# A nanobody interface on an ABM domain-containing protein

A helix-borne aspartate lay at the centre of the site on this bacterial ABM domain-containing protein, where it hydrogen-bonded to both side-chain and backbone groups of a nanobody's CDR2. All structures and binding outcomes here were computed, not measured.

Target sequence: MSEYFAIVSFELNDKNLLNDWKVFSKEIDEDISQADGFISRDSGIDENGKVYCLVKWQSEAHQQNFRKQLEANENWPKTMERFGTIANMSTMTPNNLEVL

Starting nanobody: QVQLVETGGGLVQPGGSLRLSCTASGFTFEDYAMNWVRQAPGKGLEWLSGITRVFGLSYYADSVKGRFTISRDNAKNTLYLQMNSLQPDDTAVYFCAKGARGGPNVPDIRNFDIWGQGTQVTVSS

Folding the sequences together gives this model.
């Protein structure tokens, strides 16, 4: 059973929203730390201003279960709306990796 | 000002059910993780359940898993605890508590910053 990285990247709607992202990203850290199979999360930004979130899971199944749990939650549309006030959702790109 | 008020406690027979409510005021309810904690007579505080603020994830102590269900209604500033299959050792004062922030892994009740006054639940024949 391999550990698993769920990686997502996106551009901010505006460069001035970086601090808003930092605040929201810390709130996500606090929530996701309670999820079954969660190992770690980091968020970074590259020299071009693209934001990355890297989440490590005990397995792919844990990540998939977490995703299903989120999408089934009735508040999911509101959470995604809040994401969209900061992140350009059309640029959101997943890249999931099996840990070697 | 900042306040949490629990209601719904009472006397119930073993095997019965109760639904507790906690109404919040004086802060933006949806911005915080919320928790239920109880204190049985002569015992310390026992964390029971929490619900996170961003994703609404629910989590439970082993002692209540499968019997208790936490939920929140952010529009009504209200936290709920549905308690089923109650037994005499569930007799306690039940508190809702606001998390200052979510913690990794196991919640630490020492980090809860606002508490309600509590509501008494008594399970007795």
């Amino acid at each position: 059973m391999s550990e698993y990285f769920a990686i997502v990247s996106f551009e901010l709607n505006d460069k001035n929203l970086l601090n808003d992202w930092k605040v929201f990203s810390k709130e996500i850290d606090e929530d996701i730390s309670q999820a079954d199979g969660f190992i770690s999360r980091d968020s970074g930004i590259d020299e071009n201003g693209k934001v990355y979130c890297l989440v490590k899971w005990q397995s792919e199944a844990h990540q998939q279960n977490f995703r299903k749990q989120l999408e089934a939650n009735e508040n999911w549309p509101k959470t995604m709306e809040r994401f969209g006030t900061i992140a350009n959702m059309s640029t959101m790109t997943p890249n999931n990796l099996e840990v070697l | 000002q900042v306040q949490l008020v629990e209601t719904g406690g009472g006397l119930v027979q073993p095997g019965g059910s109760l639904r507790l409510s906690c109404t919040a005021s004086g802060f933006t309810f949806e911005d915080y993780a919320m928790n239920w904690v109880r204190q049985a007579p002569g015992k310390g505080l026992e964390w029971l359940s929490g619900i996170t603020r961003v994703f609404g994830l629910s989590y439970y102590a082993d002692s209540v898993k499968g019997r208790f269900t936490i939920s929140r209604d952010n529009a009504k500033n209200t936290l709920y605890l549905q308690m089923n299959s109650l037994q005499p050792d569930d007799t306690a004062v039940y508190f809702c508590a606001k998390g200052a922030r979510g913690g990794p892994n196991v919640p630490d009740i020492r980090n809860f910053d606002i508490w309600g006054q509590g509501t008494q639940v008594t399970v007795s024949s």

Numbering is sequential along each chain and follows no antibody scheme. The aspartate, target Asp31, engaged binder Thr52, Val54 and Phe55. Beside it, binder Val54, Phe55 and Leu57 covered a hydrophobic patch that included target Phe24, Ile28, Phe66 and Leu70. Target Glu27, Glu30 and Gln34 provided polar contacts. Each variant was built on the running best, and its substitutions were carried forward only where stated.

## Contacts around target Asp31 and Gln34

Engineered into the starting design, T52M+G99I was predicted to leave binding about the same. Binder Met52 still rested against target Asp31 but lacked threonine's hydrogen bond, while binder position 99 made no lasting contact as either residue. A new bond from the binder's Val54 backbone to target Asn75 may have compensated. Neither substitution was kept.

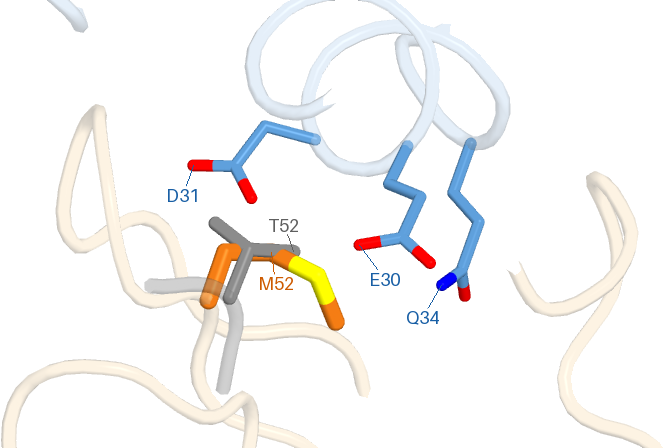
T52M, with the old side chain in gray, the new one in orange, and target Glu30, Asp31 and Gln34 in blue. Each close-up shows one of several predicted models, with close polar atoms joined by dashes; a bond that most other predictions lack is treated as absent in the text.

Relative to the running best, P107H strengthened the predicted association. In CDR3, the proline had only grazed target Gln34, and the histidine found no stable partner. The benefit was probably indirect, as binder Arg53 gained a salt bridge to target Glu27 and binder Asn105 a hydrogen bond to target Asp31. P107H was carried forward.

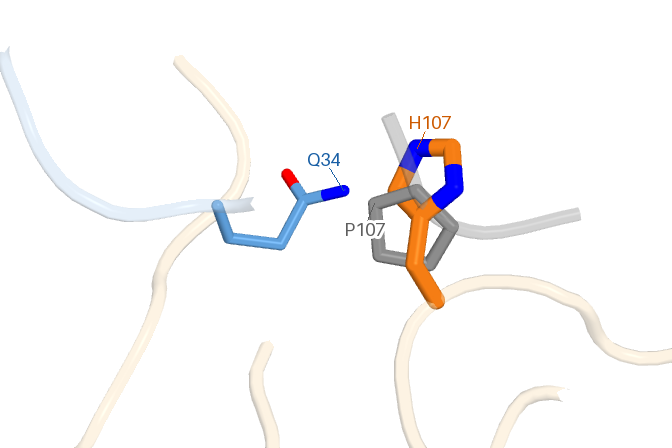
P107H with target Gln34.

Introduced into CDR2, R53D+V54L improved the computed affinity. The longer leucine kept valine's packing against target Phe24, Glu27 and Asp31 and also reached Ile28 and Thr79. Binder Asp53 gave up the salt bridge and put negative charge near target Glu27 and Asp31, although its backbone bonded to target Asn75. Fuller hydrophobic packing may have outweighed the repulsion, but the two effects were not separated. Both substitutions were kept.

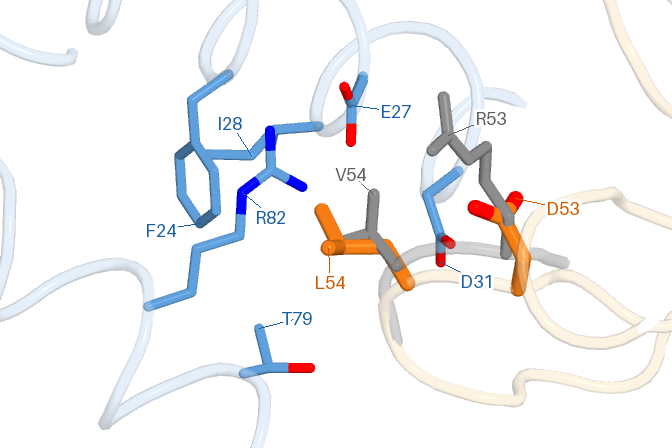
R53D+V54L with target Phe24, Glu27, Ile28, Asp31, Thr79 and Arg82.

## The helix face bearing target Glu30 and Gln34

Engineered into CDR3, G103N+N105Y loosened predicted binding sharply. Binder Gly103 had hydrogen-bonded to target Glu30 through its backbone, and binder Asn105 had leaned on the same glutamate. The new Asn103 scarcely reached it, and Tyr105 held no steady contact, suggesting that the bulkier loop no longer fitted against the helix.

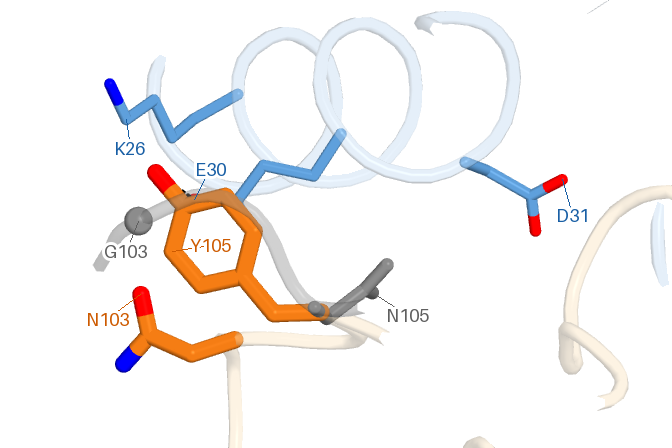
G103N+N105Y with target Lys26, Glu30 and Asp31.

Relative to the running best, Y59G greatly weakened the modelled association. The binder's tyrosine had covered target Gln34 and Ala35 and hydrogen-bonded to the backbone of target Asp31. Glycine, with neither ring nor hydroxyl, lost these contacts. Binder Thr52 and Leu57 now touched target Gln34, apparently without making up the loss.

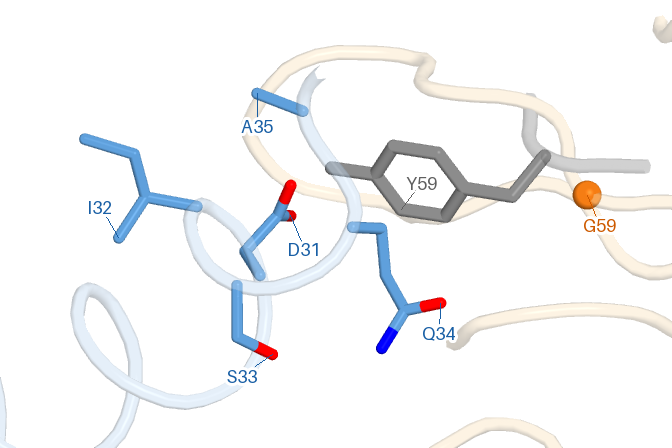
Y59G with target Asp31 through Ala35.

## The CDR2 tip and target Asn73 and Asn75

Introduced into the binder, G56H+G102H severely compromised the predicted affinity. Binder His56 hydrogen-bonded to target Asn73, as the glycine backbone had, and added packing against target Asn73 and Asn75. In CDR3, however, His102 lost the backbone bond to target Glu30. Either glycine may have allowed a loop shape that histidine disfavored.

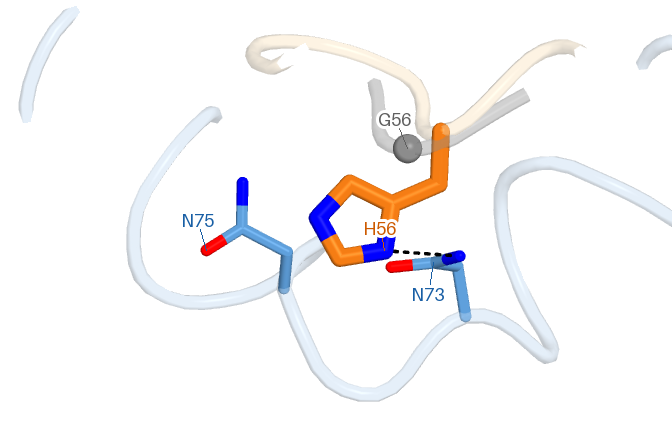
G56H with target Asn73 and Asn75.

Engineered into the running best, D53Y+F55Y was predicted to loosen binding. Binder Tyr53 replaced the charge repulsion with packing and a hydrogen bond to target Glu27. Binder Tyr55 stayed in the hydrophobic patch, trading contact with target Ile32 for Phe66. Burying its hydroxyl there may have been costly, though neither substitution was tested alone.

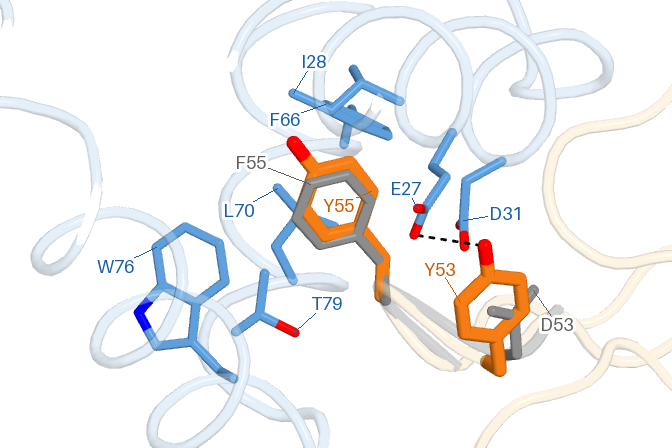
D53Y+F55Y with target Glu27, Ile28, Asp31, Phe66, Leu70, Trp76 and Thr79.

## Rings against target Gln34

Relative to the running best, H107Y markedly weakened the predicted association. Binder His107 had by now settled against target Gln34, whereas tyrosine made no lasting contact, and binder Asn105 also left target Glu30. The longer, hydroxyl-tipped side chain may have fitted poorly here and shifted CDR3.

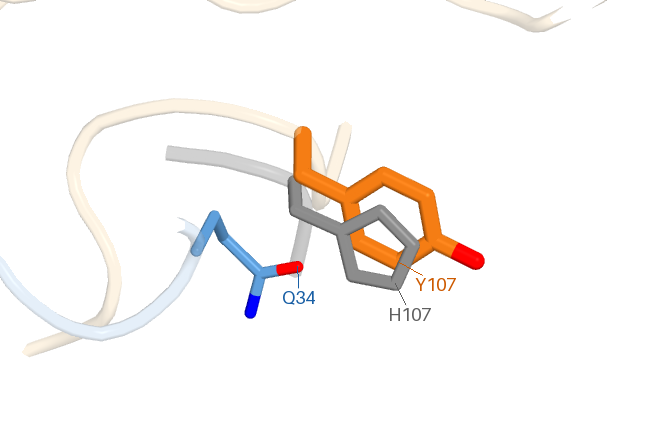
H107Y with target Gln34.

Introduced into the binder, Y59A lowered the computed affinity. Alanine only brushed target Gln34, losing the packing on target Ala35 and the bond to the target's Asp31 backbone. The penalty was smaller than with glycine, perhaps because alanine restrains the backbone more, but both variants pointed to the value of the tyrosine.

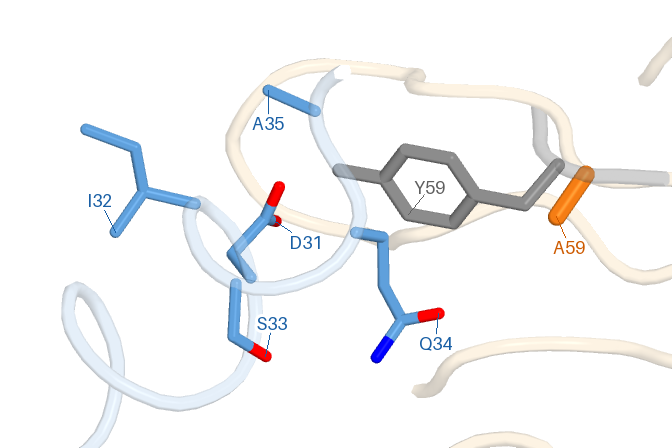
Y59A with target Asp31 through Ala35.

## The acidic ridge and the adjoining hydrophobic patch

Engineered into the running best, T52M+L54V loosened predicted binding drastically, and the complex could not be modelled with confidence. The pair removed the binder's Thr52 hydroxyl, a partner of target Asp31, and shortened the leucine that had reached target Ile28 and Thr79. Met52 and Val54 had been tolerated together in the first variant, so their effect appeared to depend on the surrounding sequence.

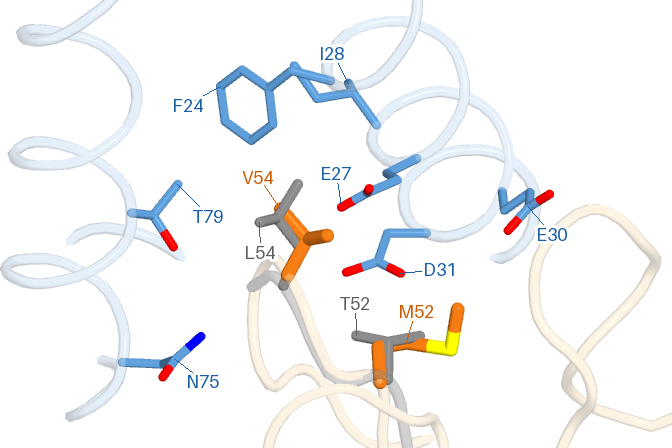
T52M+L54V with target Phe24, Glu27, Ile28, Glu30, Asp31, Asn75 and Thr79.

Relative to the running best, G103R greatly weakened the computed association. Arginine kept the backbone bond to target Glu30 but formed no salt bridge, despite the acidic surface. The binder's Leu54 backbone lost its bond to target Asn75, yet the contacts did not explain so large a drop.

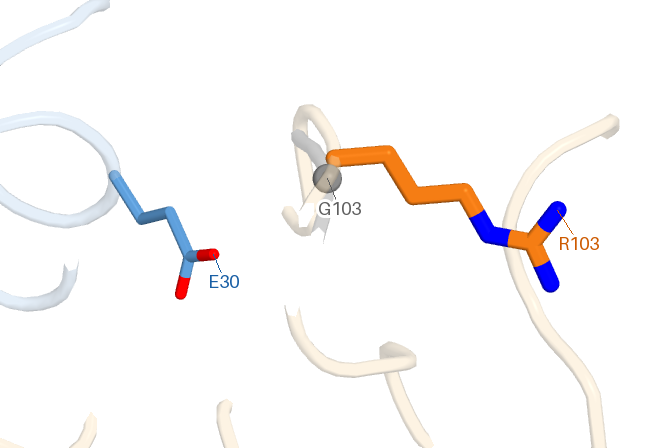
G103R with target Glu30.

Introduced into the binder, L54D+N105I gave a far lower predicted affinity and no reliable binding geometry. Binder Leu54 had nestled against target Phe24 and Ile28, where a carboxylate would be costly to bury. Binder Asn105 had rested on target Glu30, an unlikely partner for isoleucine. Either mismatch could have contributed.

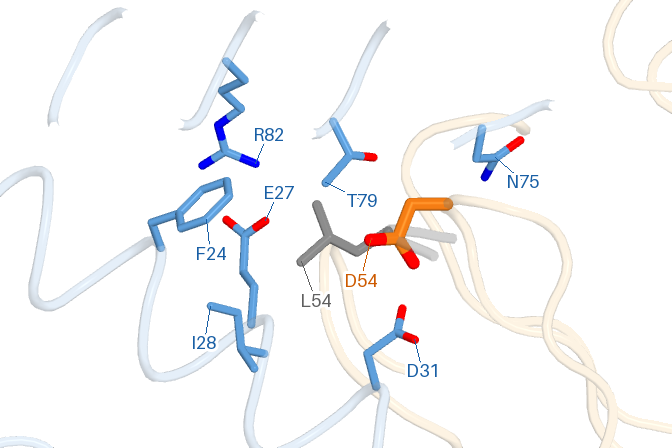
L54D, overlaid on the earlier design's pose, with target Phe24, Glu27, Ile28, Asp31 and Thr79.

Engineered into CDR3, G102H+G103S was predicted to loosen binding substantially. Binder His102 gained packing and a hydrogen bond with target Glu27, but both positions lost their backbone bonds to target Glu30. The new side-chain contact seemed a poor exchange for the close approach of the glycines.

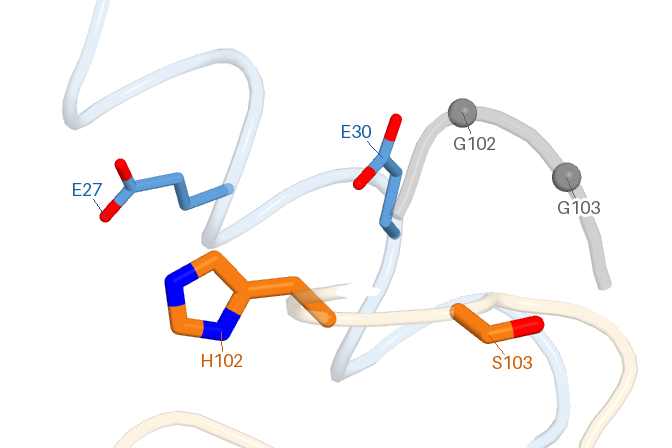
G102H+G103S with target Glu27 and Glu30, the old binder overlaid on the new pose.

Relative to the running best, T52N sharply weakened the modelled association and left the binder's placement uncertain. Binder Thr52 had both touched and hydrogen-bonded to target Asp31. Asparagine can also donate hydrogen bonds, and methionine had once been tolerated without one, so shape may have mattered more than polarity.

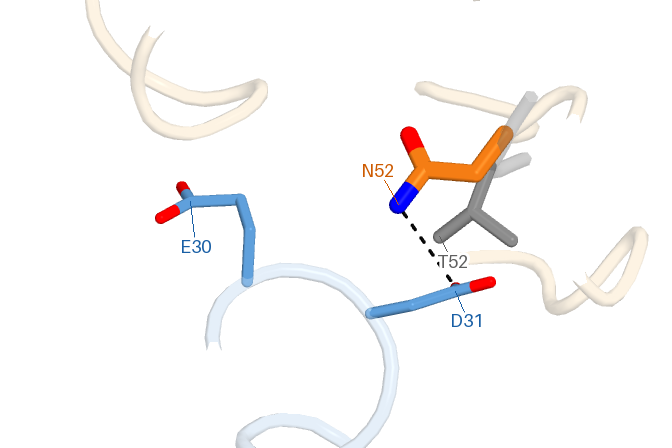
T52N with target Glu30 and Asp31.

Introduced into the binder, L57D+G102R severely reduced the expected affinity, again without a dependable model of the complex. Binder Leu57 had covered target Phe66 and Leu70, a nonpolar surface ill suited to aspartate. Arginine may also have disturbed the backbone bond from binder position 102 to target Glu30.

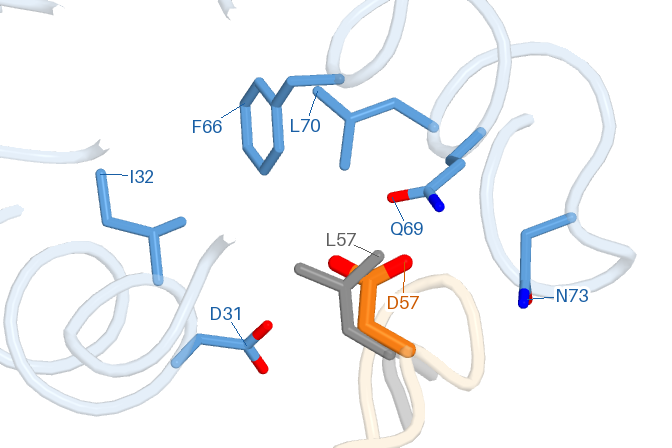
L57D, overlaid on the earlier design's pose, with target Phe66, Gln69, Leu70 and Asn73.

Engineered into the running best, D53H+H107F tightened predicted binding. Binder His53 removed a negative charge from beside the acidic ridge and made both packing contact and a hydrogen bond with target Glu27. Binder Phe107 retained the contact with target Gln34 that tyrosine had lost. Elsewhere, binder Leu57 gained contact with target Gln69 and Asn73, while the binder's Leu54 backbone released target Asp31 and Asn75. Relief of repulsion plausibly helped, but the gain could be assigned only to the pair, and both were kept.

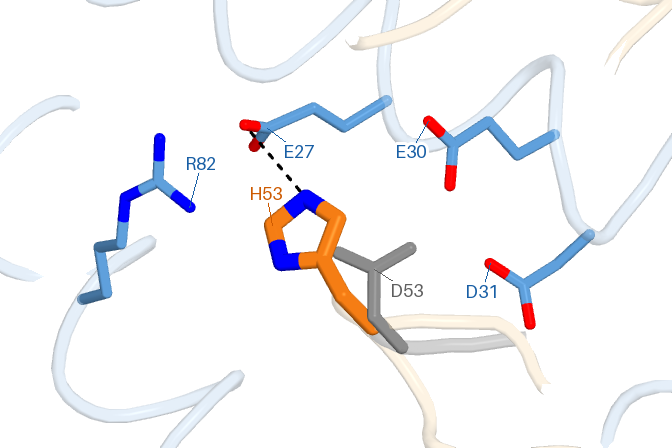
D53H with target Glu27, Glu30, Asp31 and Arg82.

## The CDR3 backbone at target Lys26 and Glu30

Relative to the new running best, G103L weakened the predicted association. Binder Gly103 had bonded backbone to backbone with target Lys26 and Glu30, whereas leucine merely skimmed Glu30. Binder His53 also lost its hydrogen bonds to target Glu27 and Asn75, suggesting that added bulk in CDR3 unsettled CDR2.

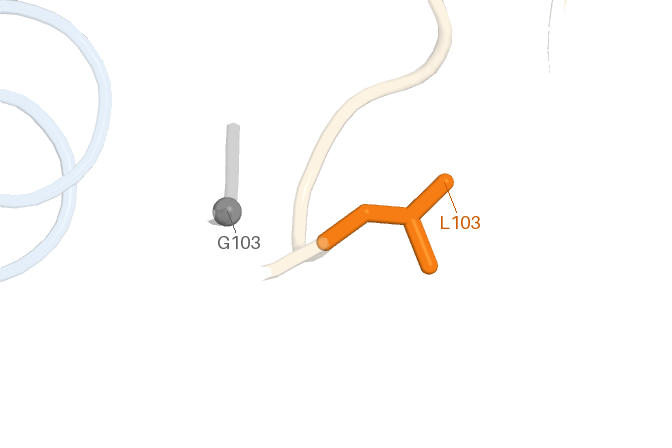
G103L, with the old binder overlaid on the new pose.

Introduced into the binder, A100P+G103L lowered the computed affinity. Binder Ala100 had lightly touched target Glu30, and proline made no persistent contact. The other changes matched those of G103L alone, so the leucine was the likely cause, and the more rigid proline offered no rescue.

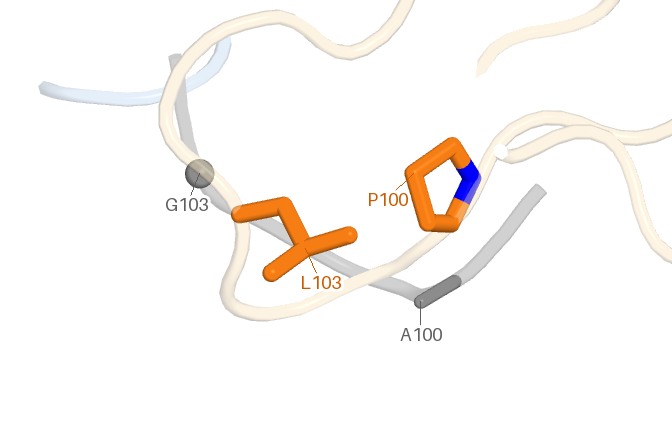
A100P+G103L, with the old binder overlaid on the new pose.

## The whole interface

The best design overall was the D53H+H107F variant, which differed from the start by R53H+V54L+P107F. It was predicted to bind far better than the starting nanobody, through a confidently modelled interface.

Final nanobody: QVQLVETGGGLVQPGGSLRLSCTASGFTFEDYAMNWVRQAPGKGLEWLSGITHLFGLSYYADSVKGRFTISRDNAKNTLYLQMNSLQPDDTAVYFCAKGARGGPNVFDIRNFDIWGQGTQVTVSS

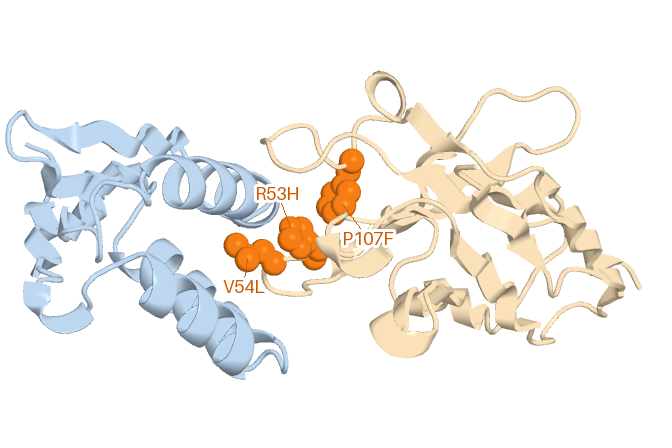
The final complex, with the target in pale blue, the binder in pale orange and side chains that differ from the start as orange spheres.

The predictions favored a binder with nonpolar Leu54, Phe55 and Leu57 over the target's hydrophobic patch and Thr52 bonded to target Asp31. They favored binder Tyr59 and Phe107 as rings against target Gln34, and binder His53 against target Glu27, which also formed a salt bridge with binder Arg101. In CDR3, Gly102 and Gly103 brought the backbone against target Glu30. Support for binder positions 53 to 57 and 102, and for Phe107, came only from paired substitutions.

Single substitutions argued against asparagine at binder position 52, truncation of Tyr59, arginine or leucine at 103, and tyrosine at 107. Paired ones suggested keeping charges and hydroxyls out of the hydrophobic patch. Overall, the models preferred nonpolar side chains on that patch, rings beside the glutamine, and a glycine-rich loop close against the acidic helix.